Side-chain preferences of a nanobody directed at a cyanobacterial putative restriction endonuclease domain

The target was a putative restriction endonuclease domain-containing protein from Cyanobacteriota, with the sequence: MACPWAAVAPACALATSLSGARPKTAMSNSSINQGRILRNLMRLMDVTCGHSLYEVLPRGVQMWLPEQERGVYPDLIVVAGAPLLHDGQADRVLNPCVLFEILSDPTPSYSPEAAALPERGGLFRQCRAIPYLQAYVFVHQTEARVEQFYRADAEHLWGMTAQTGLDSVVELAITNARLPMMDIYAQVDSSLLV

The starting binder was a nanobody (VHH), with the sequence: QVQLQESGGGLVQAGGSLRLSCAASGSSFKILAMGWYRQAPGKEREQVAGINIGGSTKYADSVKGRFTISRDNDTVYLQMNSLKPEDTAVYYCAAVVIDFGRGGRLPEYWGQGTQVTVSS

The site comprised target strand residues, including Tyr54, Ala80, Cys97 and Gln134, and loops carrying Leu53, Gly81 to Leu84, Pro131, Tyr132, Ala154 and Ala173 to Thr175. Numbering is sequential along each chain and follows no antibody scheme. All structures and binding effects were computed, and however credible they seem, none was measured. Each mutant was made from the incumbent, the best binder so far, and compared with it.

The first mutant, p.Ser56Arg + p.Val96His, replaced a CDR2 serine hydrogen-bonded to the backbone of target Pro83 and a CDR3 valine resting against target Leu53, Tyr54 and Ala80. Predicted affinity was lower. No reliable pose emerged, but a polar imidazole may have been ill suited to the valine's largely nonpolar surroundings.

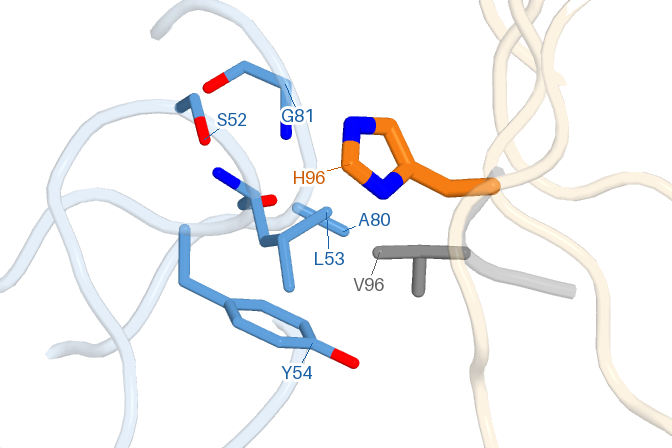
The p.Val96His mutation beside target Leu53, Tyr54 and Ala80, with the old side chain gray, the new one orange and target residues blue. Dashes in these pictures mark polar contacts in a single prediction; the text goes by what most predictions agree on, which may be fewer bonds.

In p.Met34Leu + p.Ile53Trp + p.Leu106Phe, the methionine had grazed target Leu53 and the isoleucine had met target Tyr132. The CDR3 leucine had lain against target Cys97 and Gln134, its backbone hydrogen-bonded to target Tyr54 and Ala173. This mutant had lower predicted affinity and could not be placed with confidence. Either aromatic replacement might have been too bulky.

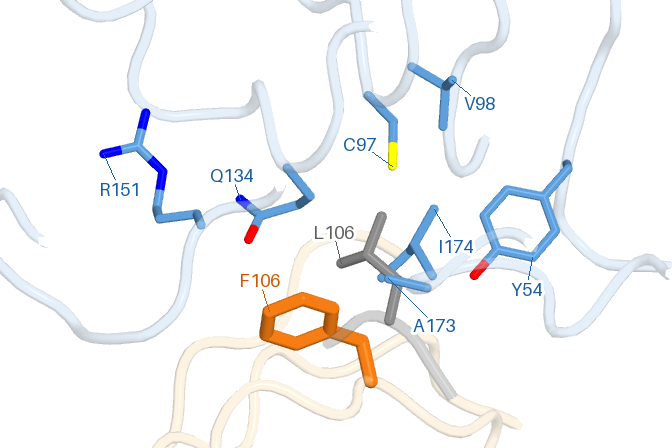
Binder p.Leu106Phe among target Tyr54, Cys97, Gln134 and Ala173.

The mutant p.Gly54Phe + p.Gly103Gln added side chains to two glycines, which had marginal contact with target Leu84 and target Tyr150 to Asp153, respectively. Predicted affinity fell, and the pose was uncertain. Such slight contacts did not explain the result, although either loop may have relied on glycine's conformational freedom.

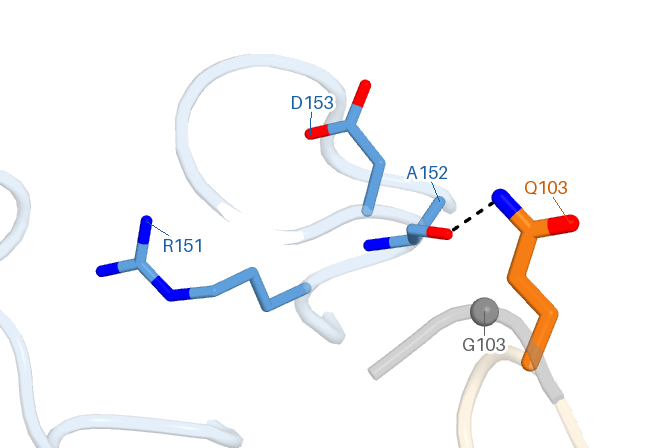
Binder p.Gly103Gln near target Arg151, Ala152 and Asp153.

With p.Arg105Met + p.Leu106Val + p.Glu108Tyr, the same CDR3 leucine changed along with two neighbours. The arginine had brushed target Arg151 and Ala173, while the glutamate had touched target Thr175 and hydrogen-bonded to the backbone of target Leu53. The result was lower predicted affinity, with no dependable pose. Valine's shorter reach or removal of the carboxylate could have been responsible.

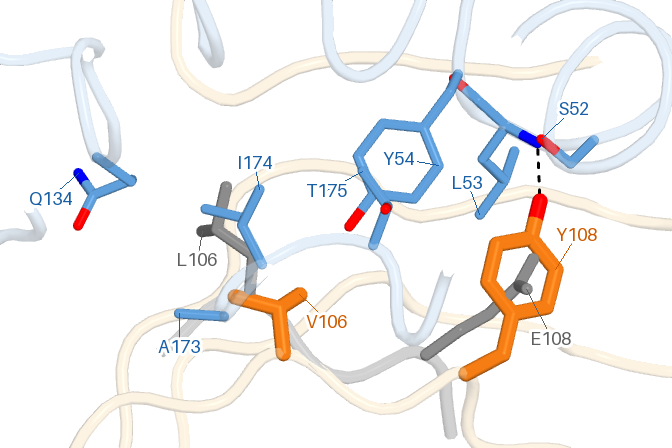
Binder p.Leu106Val + p.Glu108Tyr with target Leu53, Tyr54, Gln134 and Thr175.

In p.Asn52Thr + p.Ala94Asp + p.Phe100Leu, the asparagine had contacted target Gly81 and Ala82, hydrogen-bonding to the latter's backbone. The alanine had scarcely reached target Leu53, and the phenylalanine had covered target Ala154. Affinity was predicted to be lower, and the binding mode was unresolved. A charge beside the target leucine was one plausible cost.

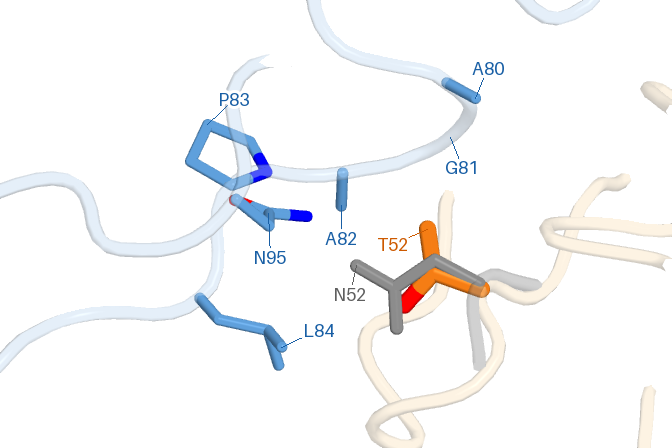
Binder p.Asn52Thr, superposed on the incumbent's pose, near target Gly81, Ala82 and Leu84.

The combination p.Asn52Met + p.Ala95Tyr + p.Val96Met altered that asparagine, an alanine at the edge of target Leu53, and the valine against target Leu53, Tyr54 and Ala80. It lowered predicted affinity, leaving the starting design as the incumbent. Without a trustworthy pose, crowding by two enlarged adjacent residues remained a conjecture.

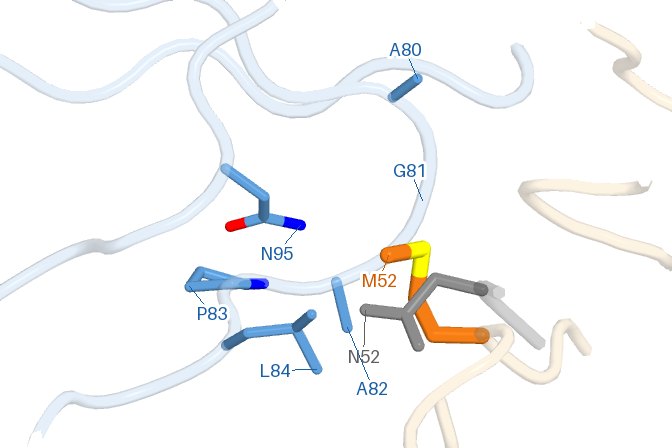
Binder p.Asn52Met beside target Ala80 to Leu84 and Asn95.

The mutant p.Ala33Tyr + p.Ile53Val + p.Arg105Lys changed a CDR1 alanine lying on target Ala80, the isoleucine on target Tyr132, and the arginine loosely adjoining target Arg151 and Ala173. Predicted affinity was higher, and this became the incumbent. Binder Tyr33 spanned target Leu53, Ala80 and Gly81, binder Val53 retained target Tyr132, and binder Lys105 settled against target Ala173. Binder Glu108 also gained contact with target Leu53, although binder Tyr37 lost its hydrogen bond there and binder Asn52 left target Gly81. Broader nonpolar coverage probably helped, but no single mutation could be credited.

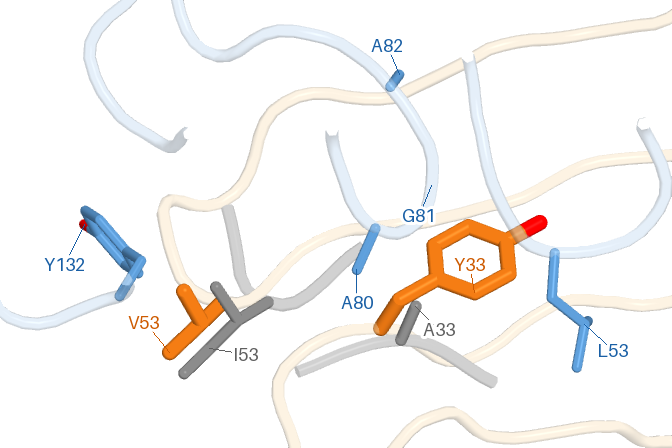
Binder p.Ala33Tyr + p.Ile53Val with target Leu53, Ala80, Gly81 and Tyr132.

In p.Gly54Arg + p.Lys58Arg, the glycine had skimmed target Leu84, whereas the lysine had touched target Ala82 and formed a salt bridge with target Glu55. Predicted affinity was much lower, and no convincing pose was found. Since binder position 58 kept its charge, the new charge at 54 or the bulk of either arginine seemed the likelier cause.

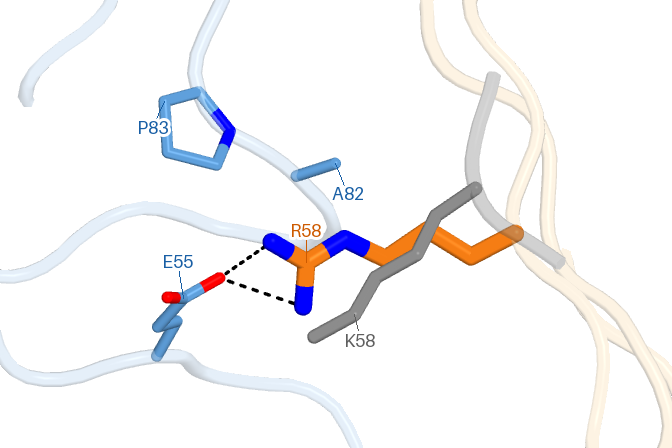
Binder p.Lys58Arg near target Glu55, Ala82 and Pro83.

The mutant p.Asn52Phe + p.Gly54Leu + p.Gly101Asp replaced the asparagine bonded to the backbone of target Ala82, the glycine near target Leu84, and a CDR3 glycine without persistent contact. Predicted affinity was much higher, and all three mutations were carried forward. Binder Phe52 lay against target Ala82, Leu84 and Tyr132, and binder Leu54 against target Pro131 and Tyr132, while the aspartate found no stable partner. Binder Leu32 and Ala94 gained contact with target Tyr132 and Leu53, respectively, and binder Lys58 bonded to the backbone of target Pro83. Binder Tyr33 lost target Leu53 and Ala80, and binder Tyr37 its bond to target Ser52. A hydrophobic cluster bridging two target loops apparently outweighed these losses.

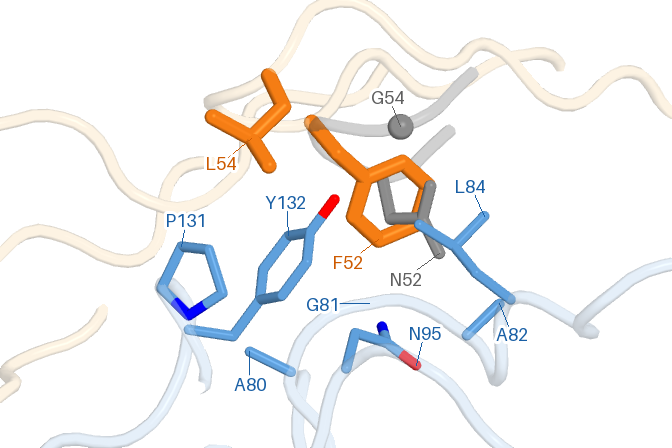
Binder p.Asn52Phe + p.Gly54Leu with target Ala82, Leu84, Pro131 and Tyr132.

Two reversions, p.Leu54Gly + p.Lys105Arg, removed the leucine on target Pro131 and Tyr132 and the lysine on target Ala173. Together they gave lower predicted affinity. The glycine made no lasting contact, whereas the arginine kept target Ala173 and added a salt bridge to target Glu171 and a hydrogen bond to the backbone of target Leu172. These polar gains presumably could not repay the lost hydrophobic contact.

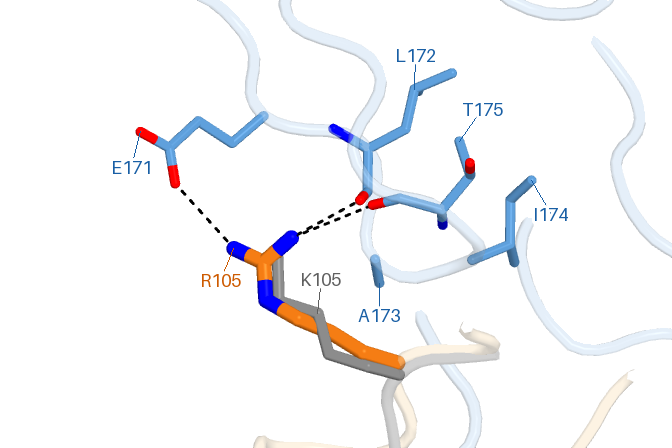
Binder p.Lys105Arg beside target Glu171, Leu172 and Ala173.

In p.Val53Trp + p.Ala94Met + p.Phe100Lys, the valine had contacted target Tyr132, the alanine target Leu53, and the phenylalanine target Asp153 and Ala154. Predicted affinity dropped sharply, and the binder could not be reliably positioned. Tryptophan at binder position 53 had now appeared in two unfavourable mutants, suggesting limited room, although neither isolated it.

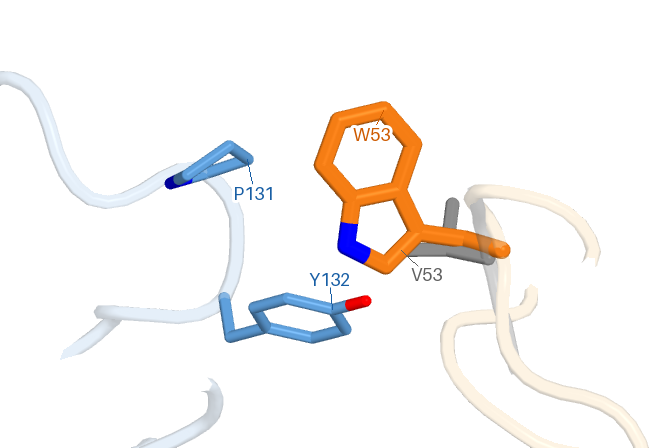
Binder p.Val53Trp, superposed on the incumbent's pose, near target Pro131 and Tyr132.

The pair p.Tyr33Arg + p.Leu54Glu put charges in place of the tyrosine on target Gly81 and the leucine on target Pro131 and Tyr132. Predicted affinity was far lower. The binder adopted a different pose, with the arginine against target Ala154 and the glutamate against target Tyr150, possibly because the original uncharged surfaces offered little compensation for stripping water from charged groups.

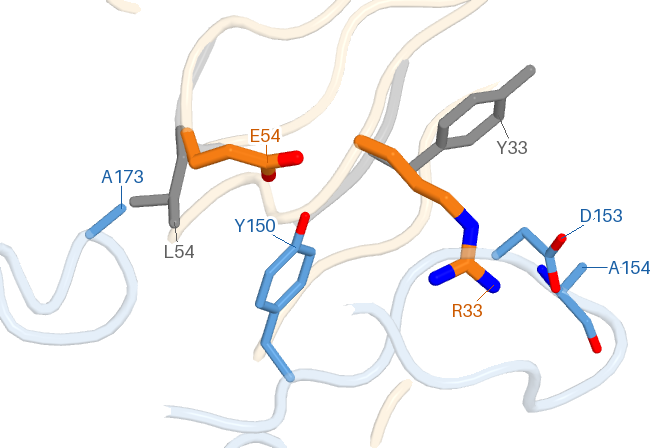
Binder p.Tyr33Arg + p.Leu54Glu near target Tyr150 and Ala154, with the incumbent superposed on the mutant's pose.

In p.Phe52Tyr + p.Glu108Gly, the phenylalanine had contacted target Ala82, Leu84 and Tyr132, and the glutamate had lain along target Ser52 and Leu53, bonding to the latter's backbone. Lower predicted affinity followed. The tyrosine retained target Leu84 and Tyr132 and hydrogen-bonded to the backbone of target Ala82, the glycine's backbone bonded to target Tyr54, and binder Tyr33 regained target Ala80. Losing the glutamate side chain, or burying a hydroxyl, may have cost more than these contacts returned.

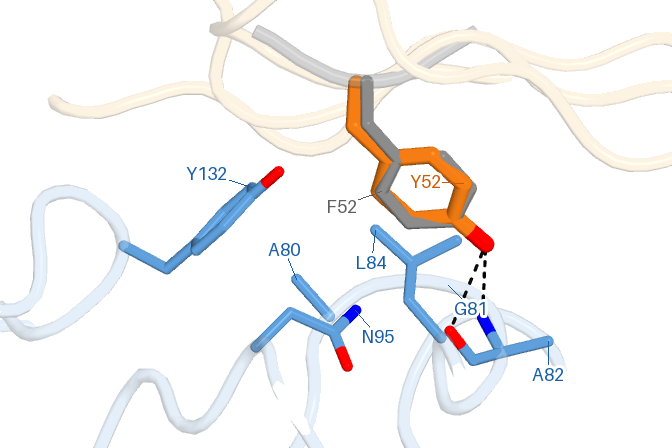
Binder p.Phe52Tyr among target Ala82, Leu84 and Tyr132.

The mutant p.Phe52Asn + p.Lys105Arg reverted the same phenylalanine, together with the lysine on target Ala173. Affinity was predicted to be much lower, with no well-defined pose. The arginine had accompanied a smaller decline when binder Leu54 was reverted, which suggested that binder Phe52 contributed more to the cluster than the leucine did.

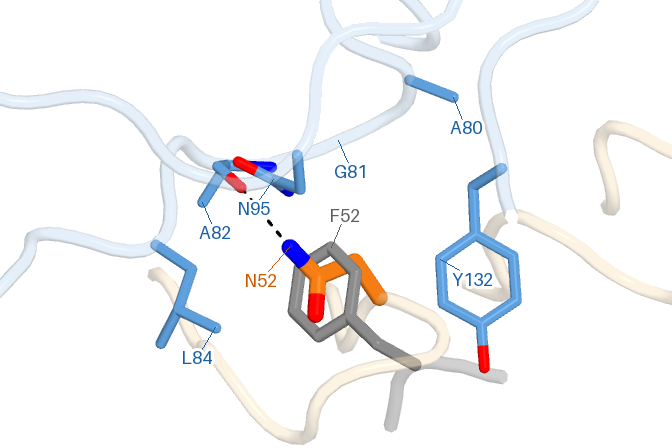
Binder p.Phe52Asn among target Ala82, Leu84 and Tyr132.

In p.Ala94Pro + p.Pro107Gly, the alanine had rested on target Leu53, and the proline had only grazed target Tyr54 and Ile174. Predicted affinity rose, and both mutations were kept. Binder Pro94 maintained contact with target Leu53, while binder Gly107 lightly touched target Tyr54 and Thr175. The backbone of binder Gly104 gained a hydrogen bond to target Gln134, that of binder Leu106 exchanged its bond to target Tyr54 for one to the backbone of target Thr175, and binder Tyr33 regained target Ala80. The benefit was probably indirect, arising from altered CDR3 geometry.

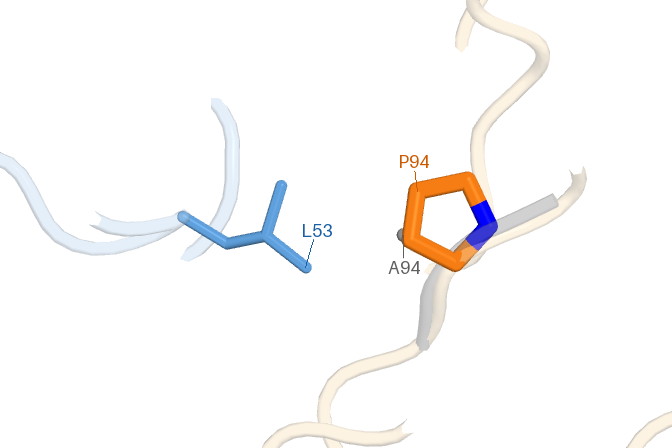
Binder p.Ala94Pro beside target Leu53.

This mutant was the best design overall, with a confidently modelled interface and much higher predicted affinity than the start. It carried p.Ala33Tyr + p.Asn52Phe + p.Ile53Val + p.Gly54Leu + p.Ala94Pro + p.Gly101Asp + p.Arg105Lys + p.Pro107Gly, giving the sequence: QVQLQESGGGLVQAGGSLRLSCAASGSSFKILYMGWYRQAPGKEREQVAGIFVLGSTKYADSVKGRFTISRDNDTVYLQMNSLKPEDTAVYYCPAVVIDFDRGGKLGEYWGQGTQVTVSS

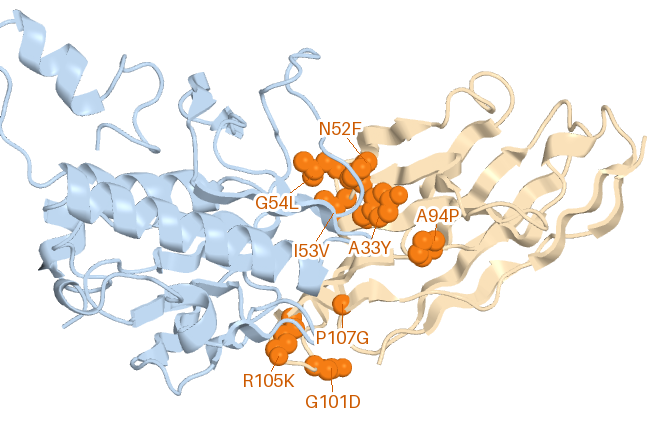
The final complex, with the target pale blue, the binder pale orange and side chains differing from the start as orange spheres.

The predictions most clearly favoured a hydrophobic CDR2 facing target Ala82, Leu84, Pro131 and Tyr132, with phenylalanine at binder position 52, a compact aliphatic residue at 53 and leucine at 54. In the favoured design, binder Tyr33 covered target Ala80 and Gly81, while binder Tyr37, Pro94, Val96, Glu108 and Trp110 surrounded target Leu53. Binder Phe100 and Lys105 rested on target Ala154 and Ala173, respectively, and binder Leu106, followed by a flexible glycine, combined side-chain packing with backbone hydrogen bonds to target Ala173 and Thr175. The predictions disfavoured mutants bearing charges at binder positions 33, 54 or 94, tryptophan at 53, larger residues at 96, or replacements of Phe100, Leu106 or Glu108, although each was tested only in combination. On the whole, they favoured well-fitted nonpolar side chains and backbone pairing over added charge or bulk alone.